# Shaping a helical minibinder against phosphoribosylanthranilate isomerase

The starting design is an 82-residue minibinder that rests mainly its fourth and fifth helices against a largely helical patch of its target. That target is N-(5'-phosphoribosyl)anthranilate isomerase, an enzyme of tryptophan biosynthesis, from unclassified Pelagibacteraceae.

Target sequence: MKIKICGQNNPRVIEHCLNLPIEYQGLIFYEKSPRNINIDTLKLIQQYYSQYSSKFVGVFVNPTLQEIEEKLNVFDFQTIQLHGNENQKFINKVKSTFQKKIFKSLSPEELIENDLSNVDYYLIEGKPKKNDQPGGNNKTWNWSQFSNPKKLPFILSGGLNKSNIQEAINLTGADFVDINSGVEEKKGEKNLSLIDRLVSSLK

Starting binder sequence: SLERARSIRRALEEAYTDDDDFTDEDYERFMAEADLTPDERRRIESSYKRNPDAMWLFARHGRRVESPEAFARNFRDFIEII

Folding the sequences together gives this model.
Amino acid sequence: MKIKICGQNNPRVIEHCLNLPIEYQGLIFYEKSPRNINIDTLKLIQQYYSQYSSKFVGVFVNPTLQEIEEKLNVFDFQTIQLHGNENQKFINKVKSTFQKKIFKSLSPEELIENDLSNVDYYLIEGKPKKNDQPGGNNKTWNWSQFSNPKKLPFILSGGLNKSNIQEAINLTGADFVDINSGVEEKKGEKNLSLIDRLVSSLK
Amino acid sequence: SLERARSIRRALEEAYTDDDDFTDEDYERFMAEADLTPDERRRIESSYKRNPDAMWLFARHGRRVESPEAFARNFRDFIEII
């Protein structure tokens, strides 16, 4: 079981997760996100954690190439997550420019008919409602309706926590999960004990 | 100077109550004892109000380098970042 913890903004929690069997940590670069990381903190992450750059995912919503480049110049994370409405042409430009792993968010419905390429993993979450924040609306969706006819590599996401994650895994066959609010005490504030219990239950 | 860097490193080491965390109380002890220039003091104080996590990262990792020369570079880099 691969585990990604998204919305990391506290270096205490980041270091704690580096000492756990967690494959990826997400850093959100959307200014309106309550989970956005401070730029000075990001510079210090480069200084002290650059050897772990393969464990970090830069999360963007409809970025420009320049916006991605600016963050990579601060911290050279090895995976770029595109969480907006980015099309194939843009995905191709990101891949050719930066040569990083690419995660692309899709709804369960979009996954069924997906024809995108140059994507290493598809992160699957329910469609955001009109006034939801892009980049993780922390809402569950009907996992019994999951279908992956093309057998695409996917990351199960959306409102996962200790109480529902086993059911979600069983109904989807997921071997890679993305957790954000399900390990938070309050929005934007990770809880170390929740992380420990969730990770322990998946290993 | 390297002598001042050693003094700052010692102040940081002595500020810790618990090796596993750097608290607001530890910060106050560090600021009281460290041989900081007026500019360094202003920058650290401003940064701590905005983003205490930057100080936590410096305090946790900056003191654990292998030499006083490495500490001096890490402290200089920290000041330039904030």
């Amino acid at each position: 079981m691969k585990i990604k913890i998204c919305g990391q903004n506290n270096p205490r929690v980041i270091e704690h997760c580096l000492n756990l069997p967690i494959e990826y940590q997400g850093l959100i670069f959307y200014e309106k996100s309550p989970r956005n990381i401070n730029i000075d903190t990001l510079k210090l992450i480069q200084q002290y954690y650059s050897q772990y750059s393969s464990k970090f995912v830069g999360v963007f919503v409809n970025p420009t190439l320049q916006e991605i480049e600016e963050k990579l110049n601060v911290f050279d994370f090895q995976t770029i997550q595109l969480h907006g409405n980015e099309n194939q042409k843009f995905i191709n430009k990101v891949k050719s420019t930066f040569q990083k792993k690419i995660f692309k968010s899709l709804s369960p419905e979009e996954l069924i008919e997906n024809d995108l390429s140059n994507v290493d993993y598809y992160l699957i979450e329910g469609k955001p409602k009109k006034n939801d924040q892009p980049g993780g609306n922390n809402k569950t969706w009907n996992w019994s309706q999951f279908s992956n006819p093309k057998k695409l590599p996917f990351i199960l996401s959306g409102g996962l926590n200790k109480s529902n994650i086993q059911e979600a895994i069983n109904l989807t066959g997921a071997d890679f999960v993305d957790i954000n609010s399900g390990v938070e005490e309050k929005k934007g504030e990770k809880n170390l004990s929740l992380i420990d219990r969730l990770v322990s239950s998946l290993k | 100077s390297l002598e001042r860097a050693r003094s700052i490193r010692r102040a940081l080491e002595e500020a810790y109550t618990d090796d596993d965390d750097f608290t607001d109380e530890d910060y106050e002890r560090f600021m009281a004892e460290a041989d900081l220039t007026p500019d360094e003091r202003r920058r650290i104080e401003s940064s701590y109000k905005r983003n205490p996590d930057a100080m936590w990262l410096f305090a946790r990792h900056g003191r654990r380098v292998e030499s006083p020369e490495a500490f001096a570079r890490n402290f200089r880099d920290f000041i330039e970042i904030i």

At the center, binder Leu57 lies among target Pro11, Thr41, Leu44, Tyr48 and Tyr49. Binder Trp56 covers target Pro11 and Arg12, binder His61 meets the target tyrosines, and binder Phe78 and Ile81 lean on target Leu44. Around them, salt bridges join binder Asp21 and Asp53 to target Arg12, binder Arg60 to target Glu15, and binder Arg50 to target Asp40.

Each variant carries mutations in the binder and is compared with the parent sequence, the best design up to that point. All structures and effects described here are predicted by models, without experimental testing.

## 1. D53M, A54M, W56E

The variant with D53M, A54M and W56E is a much poorer predicted binder. No reliable complex emerges, so any explanation is an inference. The mutations remove the charge that pairs with target Arg12 and the ring that covers target Pro11, both plausible losses.

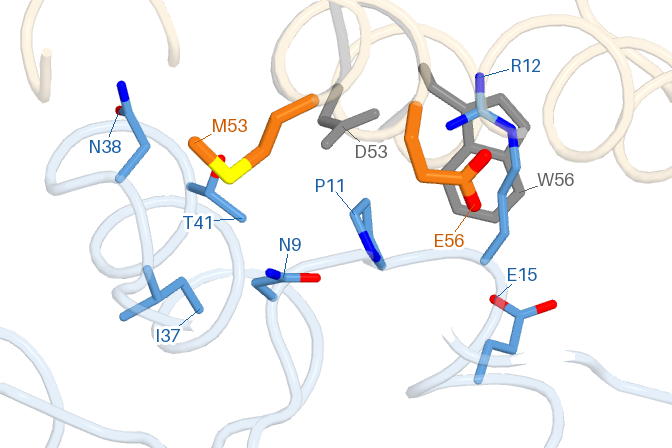
D53M and W56E overlaid on the parent pose near target Pro11 and Arg12, with old side chains gray, new ones orange and target residues blue. These views use one predicted model apiece and draw its polar contacts as dashes; some don't hold up in repeat predictions, and the text doesn't count them.

## 2. N51Q, D53G, D77R

With N51Q, D53G and D77R, predicted binding is greatly reduced. The binder's placement becomes uncertain. In the parent sequence, Asn51 hydrogen-bonds to target Asn38 and Thr41, and lengthening it while removing a salt bridge to target Arg12 may cost too much polar support.

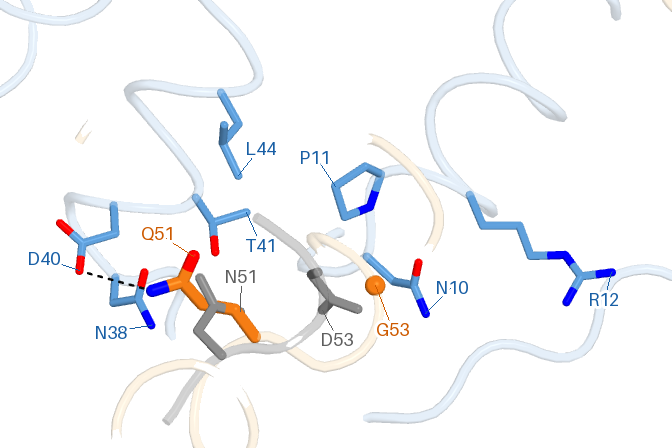
N51Q and D53G beside target Arg12, Asn38 and Thr41.

## 3. N51Y, W56S, L57R

The combination of N51Y, W56S and L57R is strongly disfavored by the calculation. Its contacts cannot be trusted, but arginine would bring a charge into the hydrophobic patch around target Leu44, and serine could cover little of target Pro11.

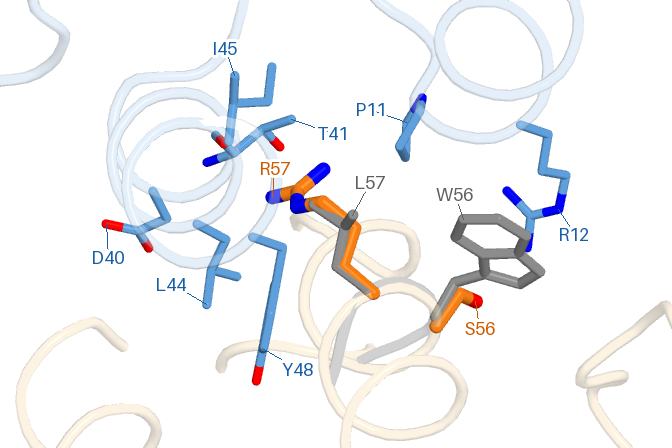
L57R and W56S overlaid on the parent pose near target Pro11, Leu44 and Tyr48.

## 4. N51T, A54F, W56I

Predicted binding is far weaker after N51T, A54F and W56I. The model finds no dependable arrangement. Binder Ala54 only grazes target Thr41 and Leu44, yet may lack room for a ring; the changes to binder Asn51 and Trp56 could equally be responsible.

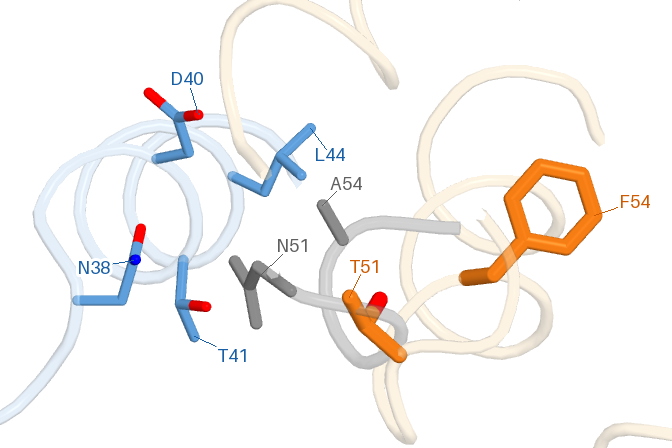
N51T and A54F overlaid on the parent pose near target Asn38, Thr41 and Leu44.

## 5. S46D, L57V, R60D

Together, S46D, L57V and R60D give a much poorer predicted binder. The docking is unresolved, but charge repulsion is a reasonable suspect: binder Arg60 pairs with target Glu15, and aspartate would set one carboxylate against another.

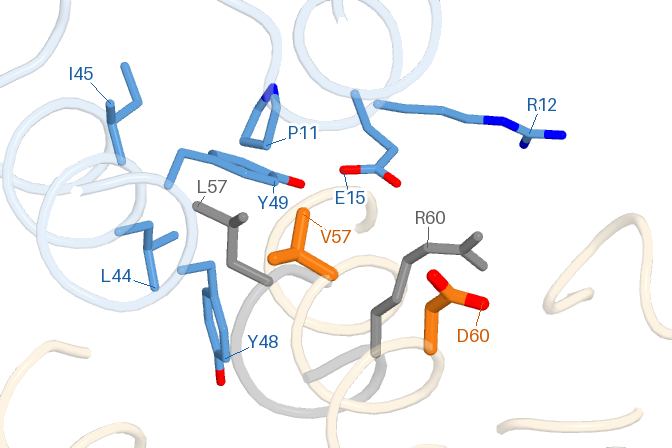
L57V and R60D with target Glu15, Leu44 and Tyr48.

## 6. D26S, L57V, D77R

With D26S, L57V and D77R, predicted binding is improved, and this variant becomes the parent sequence. Binder Val57 keeps the hydrophobic contacts with target Pro11, Leu44, Tyr48 and Tyr49, while binder Arg77 settles against target Gln47. Binder Ser26 makes no lasting contact.

Elsewhere, binder Asp53 gains a hydrogen bond to target Asn10 as binder Asn51 loses its own bonds. Both L57V and D77R also occur in rejected variants, a reminder that an outcome belongs to the whole combination.

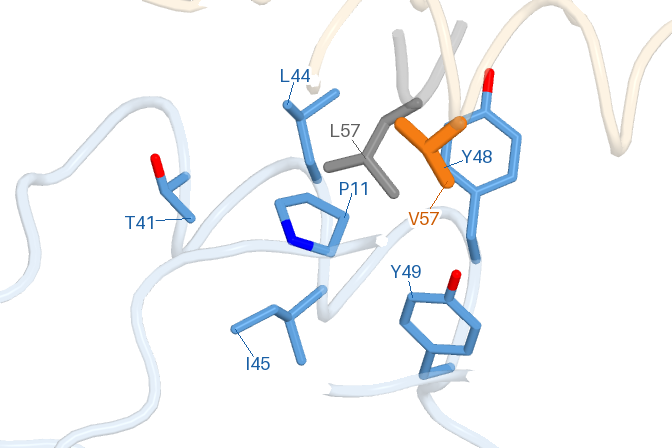
L57V among target Pro11, Leu44, Tyr48 and Tyr49.

## 7. D21E, N51Y, F58I

Introducing D21E, N51Y and F58I weakens predicted binding. Binder Tyr51 gains a hydrogen bond to target Asn38, but binder Glu21, despite keeping its charge, loses the salt bridge to target Arg12. Binder Ile58 remains marginal, and Val57 parts from target Tyr49. The losses apparently outweigh the gains.

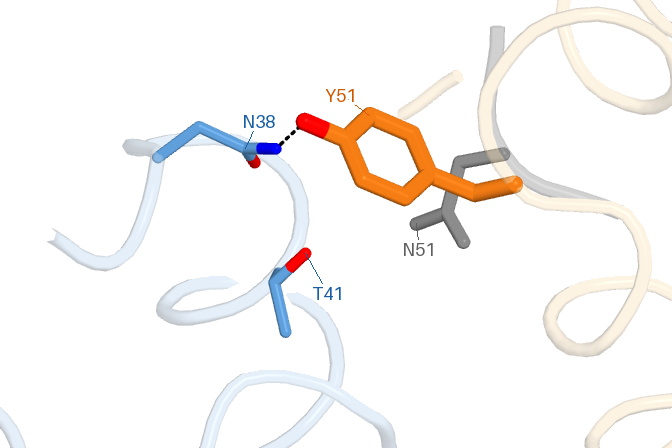
N51Y beside target Asn38 and Thr41.

## 8. V57L, H61F, S67D

The mutations V57L, H61F and S67D sharply reduce predicted binding. Leucine touches the same target residues as valine, and binder Asp67 stays clear of the interface. Binder Phe61 lies against target Tyr48 and Tyr49 but cannot reproduce histidine's hydrogen bond to target Glu15. That loss may matter, as may the separation of binder Phe78 from target Leu44.

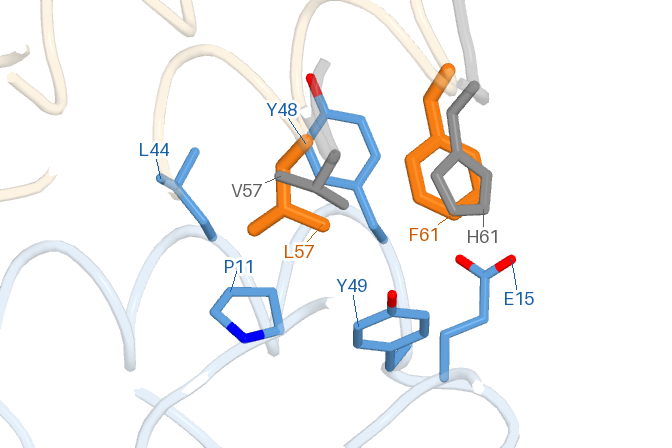
V57L and H61F with target Glu15, Leu44, Tyr48 and Tyr49.

## 9. H61S, R77N, I82M

A variant bearing H61S, R77N and I82M is heavily disfavored by the calculation. It cannot be placed with confidence. Serine is probably too short to span target Glu15 and Tyr48 as histidine does, and asparagine may lose touch with target Gln47.

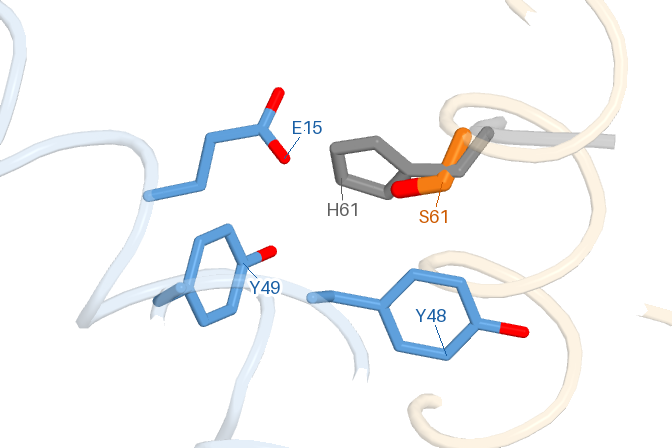
H61S near target Glu15, Tyr48 and Tyr49.

## 10. W56H, F78V, I81E

After W56H, F78V and I81E, predicted binding is much weaker. No trustworthy structure results. Binder Phe78 and Ile81 both cover target Leu44 in the parent sequence, so shrinking one and charging the other probably erodes that cover. Glutamate would also lie near target Asp40.

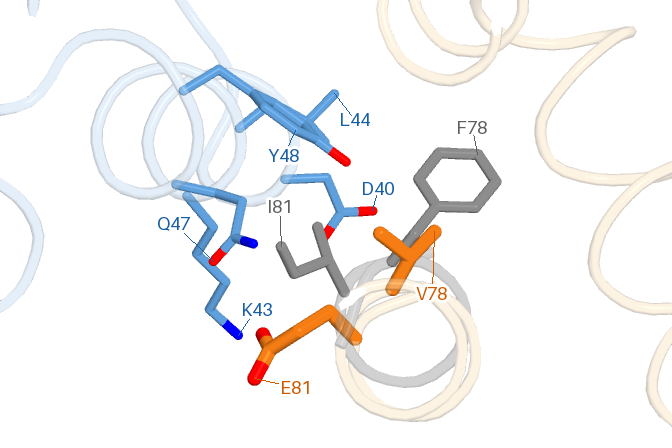
I81E and F78V overlaid on the parent pose near target Asp40, Lys43 and Leu44.

## 11. R10E, D53G, V65A

Combining R10E, D53G and V65A yields a better predicted binder, and all three mutations carry forward. Binder Gly53 gives up the salt bridge to target Arg12 and the hydrogen bond to target Asn10. Meanwhile, binder Asn51 gains hydrogen bonds to target Thr41 and the backbone of target Asn9, and binder Trp56 returns to target Pro11.

Glycine may let its neighbors settle more favorably. Binder positions 10 and 65 make no stable contact, but indirect contributions cannot be excluded.

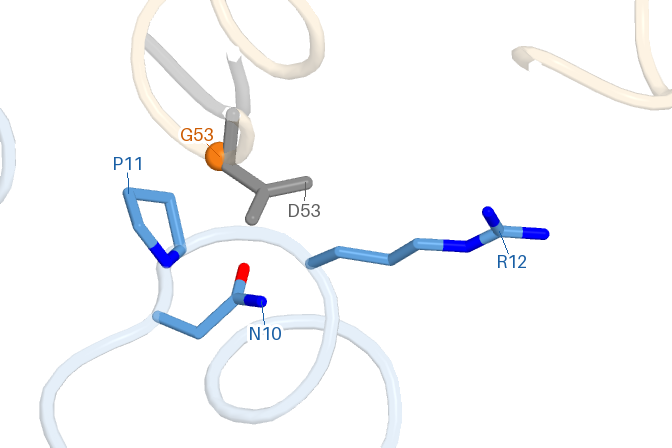
D53G beside target Asn10, Pro11 and Arg12.

## 12. H61M, R77H, I82V

Predicted binding falls steeply with H61M, R77H and I82V. Binder Met61 reaches target Tyr48 and Tyr49 but forfeits the hydrogen bond to target Glu15, again suggesting that packing alone cannot replace histidine. Binder Asn51 also loses its new bonds. Binder His77 meets target Gln47, while binder Val82 stays peripheral.

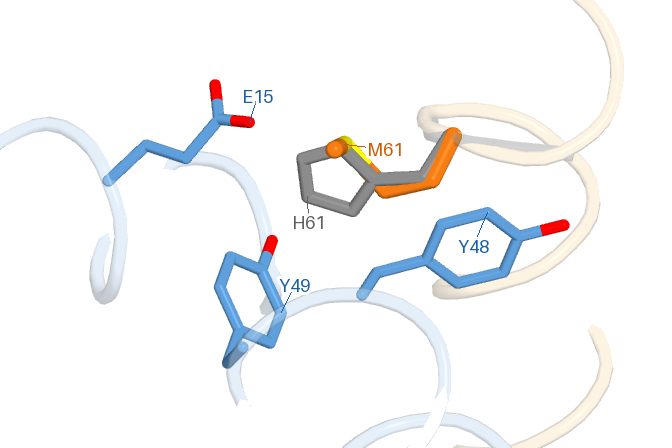
H61M near target Glu15, Tyr48 and Tyr49, with the parent overlaid on the variant's pose.

## 13. D20G, R60F, G62A

The set D20G, R60F and G62A is favored by the calculation and becomes the parent sequence. Binder Phe60 trades the salt bridge with target Glu15 for packing across target Pro11, Arg12 and Glu15. A ring plausibly suits this surface because proline and the stems of charged side chains are nonpolar.

Binder Gly20 and Ala62 make no persistent contact. The binder also shifts, bringing its Asn51 to the backbone of target Asn36 and its Ala54 against target Asp40, so the ring cannot take sole credit.

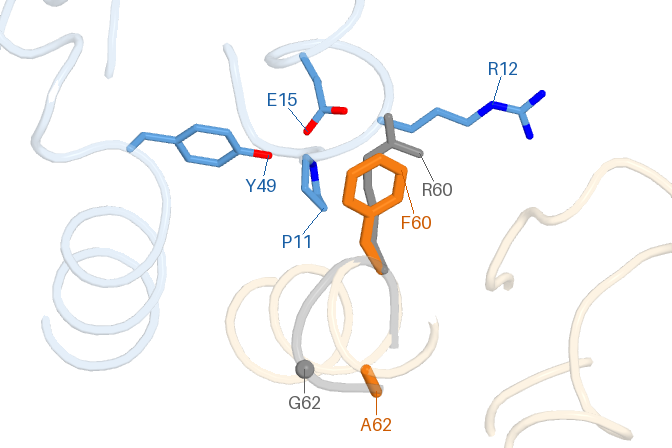
R60F and G62A near target Pro11, Arg12, Glu15 and Tyr49, with the parent overlaid on the variant's pose.

## 14. D21Y, H61Y, I82Y

The tyrosine mutations D21Y, H61Y and I82Y make a far poorer predicted binder. Its position on the target is uncertain. Binder His61 now hydrogen-bonds to target Tyr49 and rests against target Tyr48, a fit that a larger ring may spoil. The other replaced residues only skim the target.

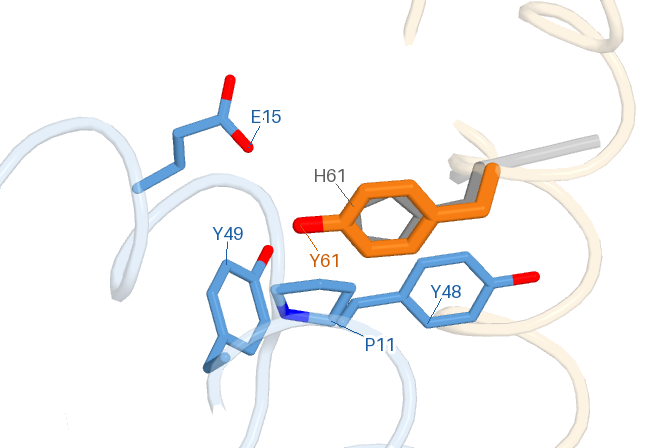
H61Y overlaid on the parent pose near target Tyr48 and Tyr49.

## 15. D39E, R50E, F60R

With D39E, R50E and F60R, predicted binding is reduced. The pose shifts, and binder Arg60 recovers its salt bridge to target Glu15 at the expense of the ring's broader packing. Charge reversal at binder position 50 removes the salt bridge to target Asp40. Either loss could explain the result, whereas binder Glu39 stays outside the interface.

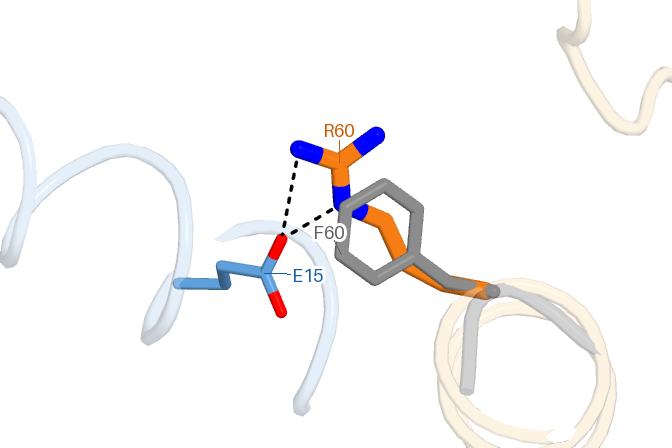
F60R beside target Glu15, with the parent overlaid on the variant's pose.

## 16. R64P, R77L, I81M

The calculation strongly disfavors R64P, R77L and I81M. Proline removes the salt bridge that binder Arg64 now makes with target Glu15, and may distort the fourth helix. Binder Met81 keeps contact with target Lys43 and Leu44, and binder Leu77 only brushes target Gln47. New contacts elsewhere evidently fail to compensate.

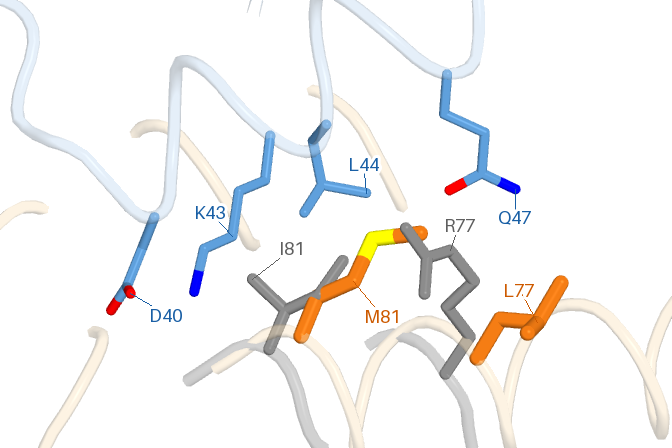
I81M and R77L with target Asp40, Lys43, Leu44 and Gln47.

## 17. H61Y, R64M, I81Y

Predicted binding is much weaker with H61Y, R64M and I81Y. Without a credible complex, the cause is conjectural. Methionine cannot form a salt bridge with target Glu15, and the new tyrosines may crowd sites that histidine and isoleucine already fill.

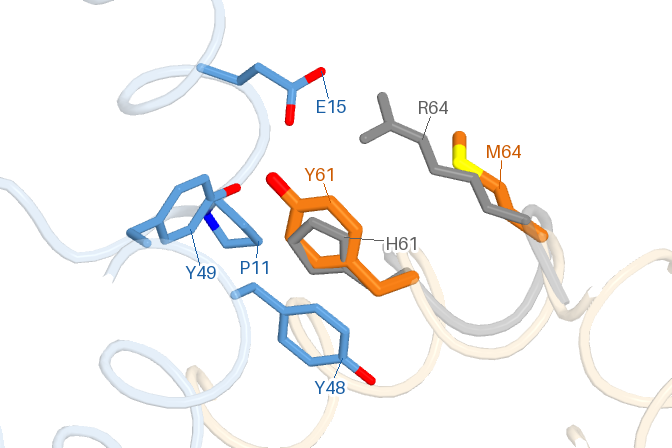
H61Y and R64M overlaid on the parent pose near target Glu15, Tyr48 and Tyr49.

## What the target wants from a binder

The best design is variant 13, a far better predicted binder than the start, with a confidently modelled interface. It carries R10E, D20G, D26S, D53G, L57V, R60F, G62A, V65A and D77R.

Final binder sequence: SLERARSIREALEEAYTDDGDFTDESYERFMAEADLTPDERRRIESSYKRNPGAMWVFAFHARRAESPEAFARNFRRFIEII

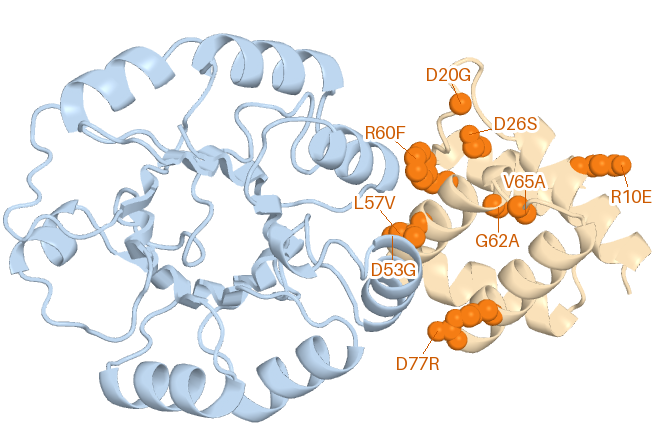
The final complex, with the target pale blue, the binder pale orange and side chains that differ from the start as orange spheres.

The predictions favor a nonpolar center: binder Val57 against target Pro11, Leu44 and Tyr48, binder Phe78 and Ile81 over target Leu44, and binder Phe60 across target Pro11, Arg12 and Glu15. At binder position 61 they favor histidine, which both packs and hydrogen-bonds. At the rim, they retain binder Arg50 and Arg64 opposite target Asp40 and Glu15, binder Asn51 bonded to the target backbone, and binder Trp56 against target Asn9.

Because mutations come in groups, preferences at single positions remain inferences. Still, every variant that replaces binder Trp56, His61 or Ile81 is a much poorer predicted binder. The predictions also argue against charge in the hydrophobic center, acidic residues facing target Glu15 or Asp40, bulk at binder position 54, and proline in the fourth helix.